# Editing a nanobody against a WXG100 protein

The target is a WXG100 family type VII secretion target from an unclassified Propionibacterium. Its binding site lies along a helical surface mixing aromatic rings with charged side chains.

Target sequence: MVAFTPSVWKAEGDKLNTAADEFYRGAHKVIIAERFTPESKSPIEAAMAAGDKRCYDQWHHLIANGFEALTDIASRMIGTGSDYEATEADATAAAERFW

Starting nanobody: QVQLVESGGGLVQAGGSLRLSCAASGSISSINSMGWYRQAPGKQRELVAVIDKFGYTRYADSVEGRSTISSDNAKNTVYLQLSSLKPEDTAVYYCNANERLQPPYPDEYAYWGQGTQVTVSS

Backbone model:
Amino acid sequence: MVAFTPSVWKAEGDKLNTAADEFYRGAHKVIIAERFTPESKSPIEAAMAAGDKRCYDQWHHLIANGFEALTDIASRMIGTGSDYEATEADATAAAERFW
Amino acid sequence: QVQLVESGGGLVQAGGSLRLSCAASGSISSINSMGWYRQAPGKQRELVAVIDKFGYTRYADSVEGRSTISSDNAKNTVYLQLSSLKPEDTAVYYCNANERLQPPYPDEYAYWGQGTQVTVSS
């Protein structure tokens, strides 16, 4: 018999997805606020813009990887809840022990 | 189960502008990013621009400052506006949709259009 409720697994997965969204938006708000916007085509400002883009791209990559790690966990939790719903419907015939 | 239809390619003179469109259909609720790649003859496919579901964008160095990626979520369509076109921009442009926020990802997370040719004459 499965001891977990499907709704708990899905609810915790949804909370983690919400946390991932807040992390992604919050981190981007910071790195966007630090962006350099050139005012001229001068060689110095062009070099600063190129450096800014490299930095932004690297931070964006790290933030996206963090988001995806969290949402991967959330998807597994949601999928576990869905699997338990199907298994509970049939568990009497093939009762299994947890833990 | 995601279908992507590109349009807007063609022949354009150097210095000109072009807008590519990519309409998505099917099981699109799992898509977290959409973007454009291009492949010139004899070269590897390269990222041009990407937009995520939060509206954040990234551009290849080669098109930074002369390209804009945008979305019309009511039409499930992503646009790539290219300006100041150069002969080096000649390539097949592919629409990409991904369940991840950043390309490139394994094929299991990605969907591709069939491509649209962009040719920039001098």
């Amino acid at each position: 018999m499965v001891a977990f409720t499907p709704s708990v697994w899905k609810a915790e997965g949804d909370k983690l997805n919400t946390a991932a969204d807040e992390f992604y938006r919050g981190a981007h708000k910071v790195i966007i606020a630090e962006r350099f916007t050139p005012e001229s085509k001068s060689p110095i400002e062009a070099a600063m813009a190129a450096g800014d883009k490299r930095c932004y791209d690297q931070w964006h990559h790290l933030i996206a990887n963090g988001f995806e790690a969290l949402t991967d966990i959330a998807s597994r939790m949601i999928g576990t809840g869905s699997d338990y719903e199907a298994t509970e419907a049939d568990a009497t015939a093939a009762a299994e022990r947890f833990w | 189960q995601v279908q992507l239809v590109e349009s807007g390619g063609g022949l354009v003179q150097a210095g000109g502008s072009l807008r590519l469109s990519c309409a998505a259909s099917g099981s699109i609720s799992s898509i977290n990013s959409m973007g454009w790649y291009r492949q010139a003859p004899g070269k590897q496919r390269e990222l041009v621009a990407v937009i995520d579901k939060f509206g954040y964008t990234r551009y290849a160095d080669s098109v930074e400052g002369r390209s804009t990626i945008s979305s019309d979520n009511a039409k499930n369509t992503v646009y790539l506006q290219l300006s100041s076109l150069k002969p080096e921009d000649t390539a097949v442009y592919y629409c990409n949709a991904n369940e991840r926020l950043q390309p490139p990802y394994p094929d299991e997370y990605a969907y591709w259009g069939q491509g649209t040719q962009v040719t920039v004459s001098s």

Every structure and outcome here is computed rather than measured. Numbering is sequential along each chain, not by an antibody scheme.

Initially, the binder's CDR2 loop sets F54 and Y56 against target Y24, while CDR3 contributes R100, L101 and Q102. Each round edits the parent sequence, meaning the best design so far.

## Round 1: R58E and R100H

What do R58E and R100H do to predicted affinity? They lower it sharply.

In the parent, binder R58 and R100 form salt bridges with target D57 and D72, respectively. The variant has no reliable pose, but glutamate probably repels D57, and mostly neutral histidine is a poor substitute for arginine's charge.

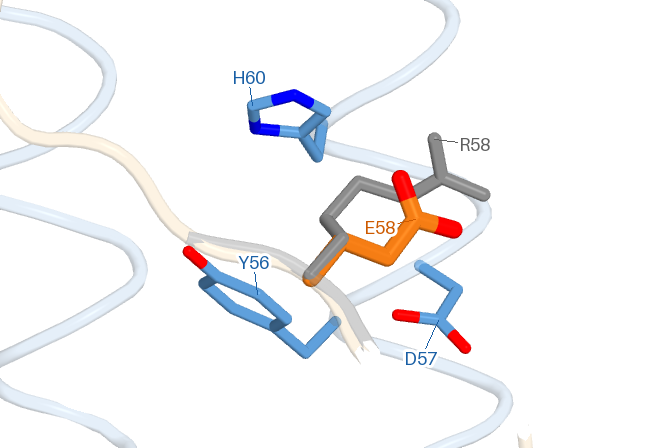
R58E overlaid on the parent's pose near target Y56, D57 and H60, with the old side chain gray, the new orange and the target's residues blue. The close-ups each come from a single predicted structure, whose polar contacts are dashed; the text follows the consensus of the predictions, so the two can differ.

## Round 2: R100W and L101F

Do R100W and L101F help or hurt predicted binding? They hurt it badly.

Binder L101 normally rests against target Y24 and F67, and binder R100 against target E68. No convincing complex emerges; two bulky rings may crowd this patch while sacrificing the bridge to target D72.

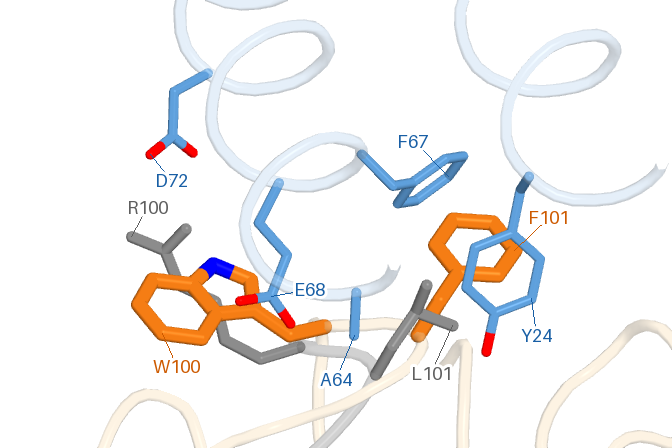
R100W and L101F overlaid on the parent's pose near target Y24, A64, F67, E68 and D72.

## Round 3: L101D and Q102S

Do L101D and Q102S give better affinity than the parent sequence has? No, much poorer affinity is predicted.

The variant's placement is uncertain. Aspartate would bring negative charge beside the target's rings and acidic E68, and serine may be too short to replace binder Q102's hydrogen bonds with target H61.

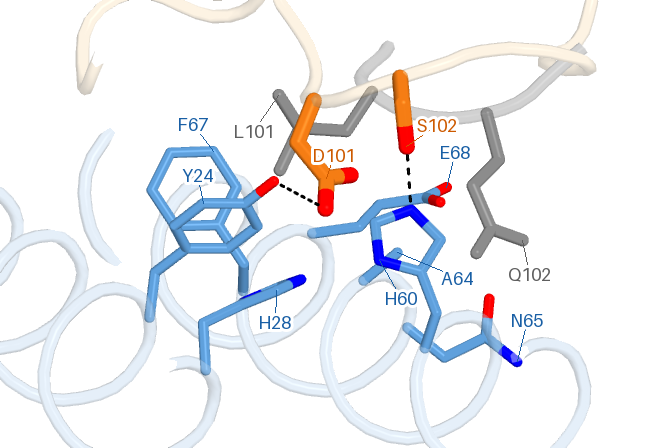
L101D and Q102S with target Y24, H28, H60, A64, N65, F67 and E68.

## Round 4: R58N and Q102G

Do R58N and Q102G disrupt association with the target? Yes, modelled association is severely disrupted.

Without a dependable pose, we can only infer why: asparagine cannot form a salt bridge with target D57, and glycine offers target H61 and A64 no side chain.

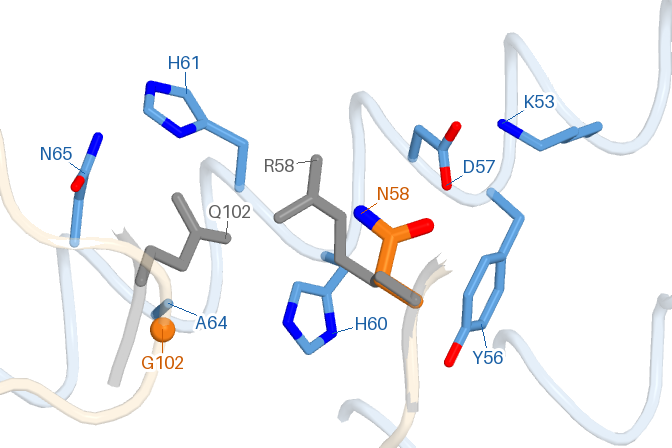
R58N and Q102G overlaid on the parent's pose near target D57, H60, H61 and A64.

## Round 5: D52E and R100L

Can you tell me what D52E and R100L do to predicted affinity? They lower it.

Binder D52 hydrogen-bonds to target Y24, whereas the longer E52 reaches target H60. Binder L100 loses the D72 bridge and only grazes target E68. Binder Y56 also leaves target Y24, H28 and I32 for target Y56 and D57. The new contacts apparently fail to compensate.

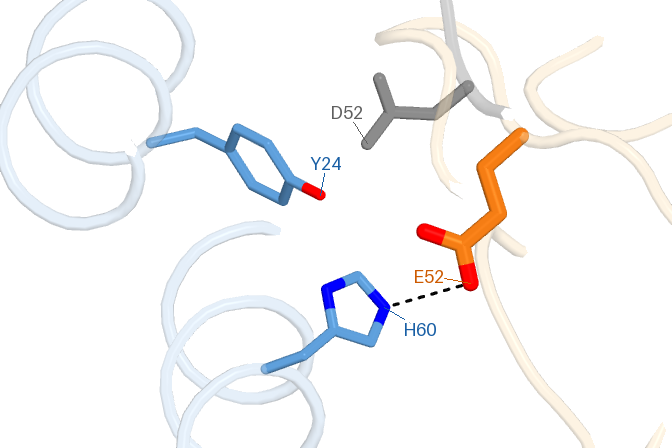
D52E with target Y24 and H60.

## Round 6: F54D and T57L

Would you say F54D and T57L help or hurt? They greatly hurt predicted binding.

In the parent, binder T57 only brushes target Y56, but binder F54 lies against target D21, Y24, R25 and F67. The new pose is unresolved, though replacing that ring with an acid near D21 is plausibly costly.

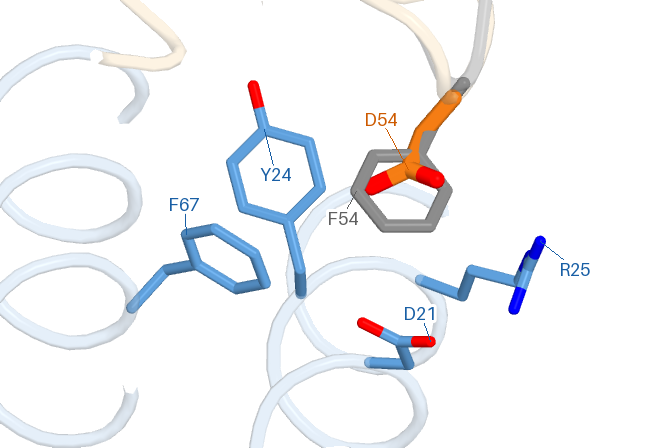
F54D overlaid on the parent's pose near target D21, Y24, R25 and F67.

## Round 7: Y56H and Q102S

Do Y56H and Q102S improve on the parent's affinity? No, computed affinity is far poorer.

No trustworthy pose results. The smaller histidine may cover target Y24, H28 and I32 less well than binder Y56 does, while serine again may fall short of target H61.

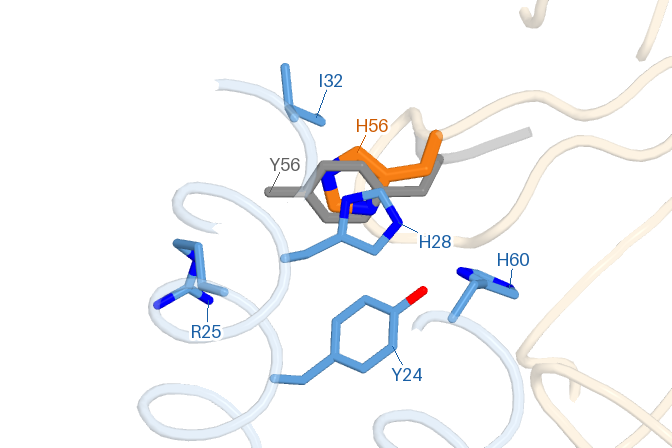
Y56H with target Y24, R25, H28, I32 and H60.

## Round 8: Y59F and Q102Y

Do Y59F and Q102Y disrupt association? No, predicted association is strongly promoted, and both edits enter the parent sequence.

Binder F59 keeps the backbone hydrogen bond to target K53. Binder Y102 gives up glutamine's hydrogen bonds to target H61 but lays its ring against H60, H61 and A64. That broader packing probably outweighs a few contacts lost in CDR2, although neither edit is tested alone.

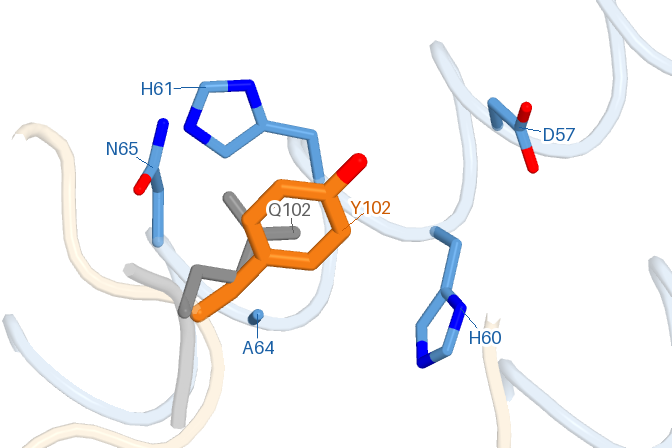
Q102Y with target D57, H60, H61, A64 and N65.

## Round 9: Y102L and P104R

What happens to affinity with Y102L and P104R? It is predicted to fall steeply.

Binder L102 retains target H61 and A64 and gains a backbone hydrogen bond to E68, but loses H60. Binder R104 skims target N65, where proline had no lasting contact. Binder links to target Y24 and K53 also break, perhaps because the altered loop seats differently.

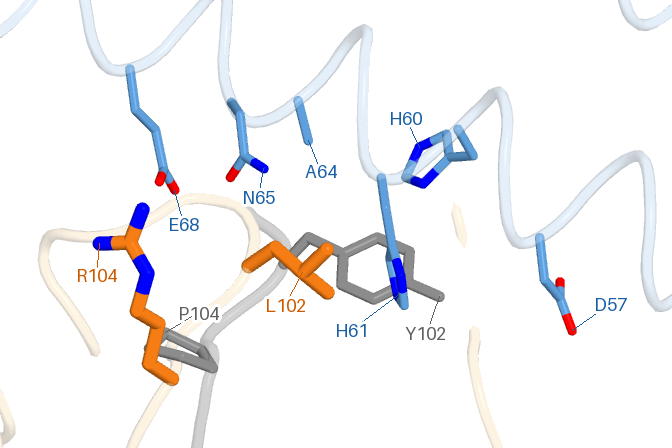
Y102L and P104R with target D57, H60, H61, A64, N65 and E68.

## Round 10: N32T and T57V

Are N32T and T57V a help or a hindrance? A major hindrance to modelled binding.

In the parent, binder N32 scarcely meets target F67, and binder T57 only grazes target Y56 and H60. The variant cannot be placed reliably, and these light contacts do not explain the loss.

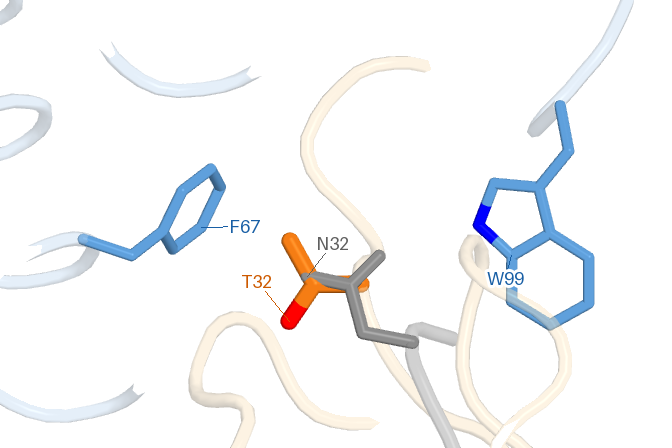
N32T with target F67 and W99.

## Round 11: F59D and L101W

Do F59D and L101W bring better affinity? No, it is expected to be far poorer.

No clear pose emerges. Tryptophan may overfill leucine's place beside target Y24 and F67. Binder F59 contacts target K53 through a backbone hydrogen bond, so aspartate's effect is harder to judge.

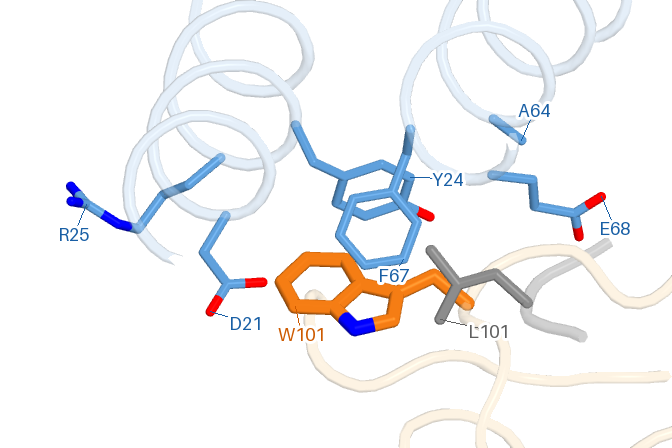
L101W with target D21, Y24, R25, A64, F67 and E68.

## Round 12: F54Y and Y102G

Is association disrupted by F54Y and Y102G? Yes, severely, according to the prediction.

Glycine removes the ring covering target H60, H61 and A64, while tyrosine adds a hydroxyl that may fit poorly near target D21 and Y24. With the pose uncertain, either could be responsible.

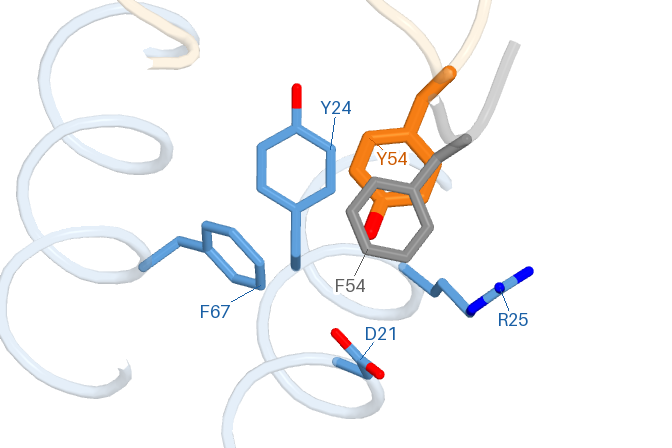
F54Y with target D21, Y24, R25 and F67.

## Round 13: I31F and N32K

What do I31F and N32K do to predicted affinity? They raise it, and both CDR1 edits are carried forward.

Binder I31 had no persistent contact; F31 makes a backbone hydrogen bond with target W99. Binder K32 presses against target F67, which asparagine only brushed, and forms a salt bridge with E68. Lysine's long, charge-tipped chain seems suited to a ring beside an acid, though the edits share the credit. The gain comes despite binder R100 losing its bridge to target D72.

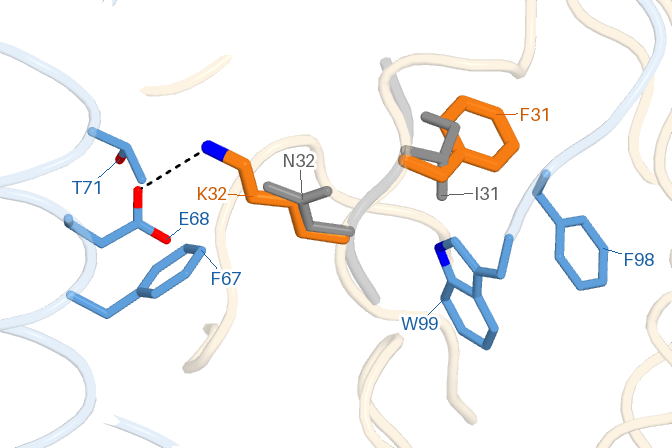
I31F and N32K with target F67, E68, T71, F98 and W99.

## Round 14: K32G and D52E

Do K32G and D52E help or hurt? They hurt computed binding greatly.

Binder G32 loses lysine's hold on target F67 and E68, and the pose moves. Binder E52 keeps a hydrogen bond to target Y24 and adds one to H60, while binder R100 regains target D72, apparently without making up the difference.

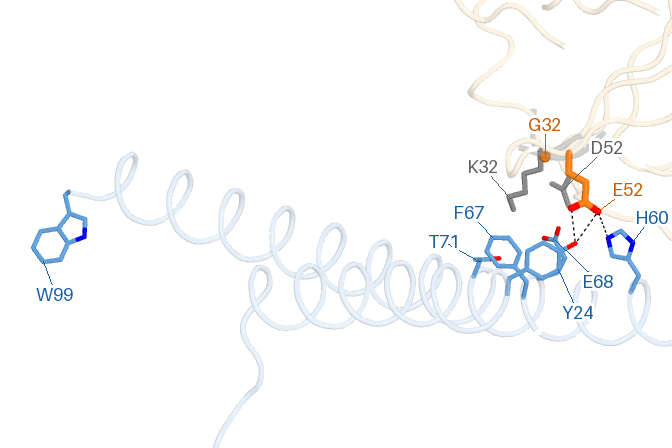
K32G and D52E with target Y24, H60, F67, E68, T71 and W99.

## Round 15: K32G and Y102Q

Do K32G and Y102Q give better affinity than the parent has? No, predicted affinity is much poorer.

Glycine again gives up target F67 and E68, and the binder repositions. Binder Q102 hydrogen-bonds to target H61 and N65 but lacks tyrosine's contacts with D57 and H60. Both losses probably matter.

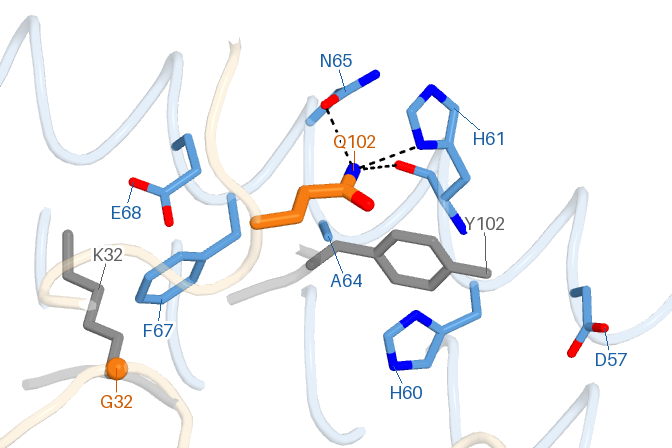
K32G and Y102Q with target D57, H60, H61, A64, N65, F67 and E68.

## Round 16: F54E and Y102F

Do F54E and Y102F disrupt association? Yes, heavy disruption is predicted.

In this parent, binder Y102 hydrogen-bonds to the backbone of target D57, which phenylalanine's side chain cannot do. Glutamate, meanwhile, would replace a well-packed ring with negative charge near target D21. No reliable pose is available to check either explanation.

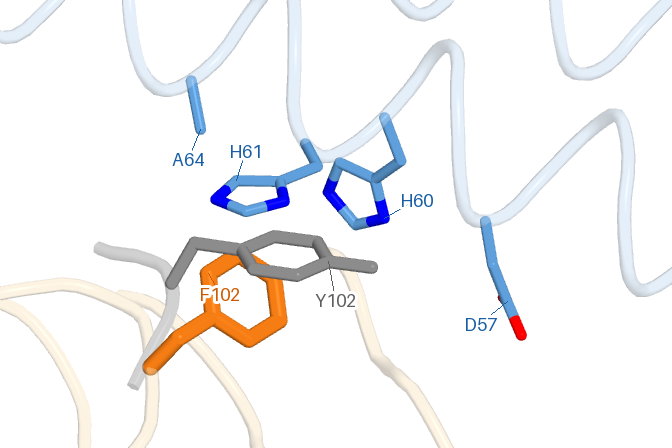
Y102F overlaid on the parent's pose near target D57, H60, H61 and A64.

## The design with I31F, N32K, Y59F and Q102Y

The best design carries these four edits and is predicted to bind far better than the start, with a confidently modelled interface.

Final sequence: QVQLVESGGGLVQAGGSLRLSCAASGSISSFKSMGWYRQAPGKQRELVAVIDKFGYTRFADSVEGRSTISSDNAKNTVYLQLSSLKPEDTAVYYCNANERLYPPYPDEYAYWGQGTQVTVSS

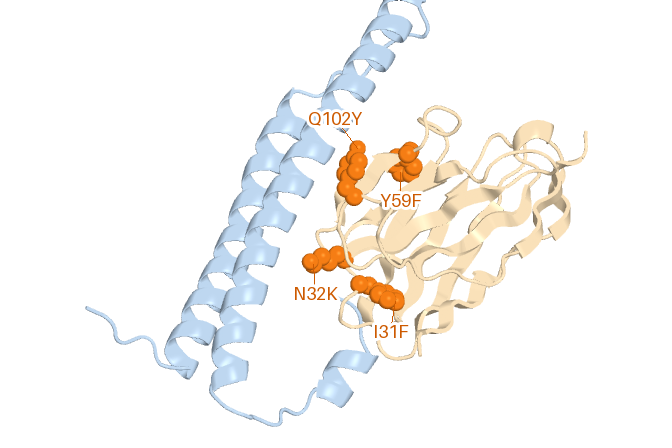
The final complex, with the target pale blue, the binder pale orange and side chains that differ from the start as orange spheres.

## What does this target want?

The predictions favor binder F54, Y56 and L101 around target Y24, with binder D52 supplying a hydrogen bond, and tyrosine at 102 across target H60, H61 and A64. They also favor complementary charges: binder K32 beside target E68, and binder D61 beside target K53. The target's tail, including F98 and W99, meets binder A24, I28, F31, M34, K53, N73 and N76, positions largely untested here.

Because edits come in pairs, the cautions are inferences. The predictions argue against acids at binder positions 54 and 101, large rings at 101, glycine at 32, and replacing R58, R100 or Y102. Even lightly contacting T57 deserves care, since both variants that change it fare far worse.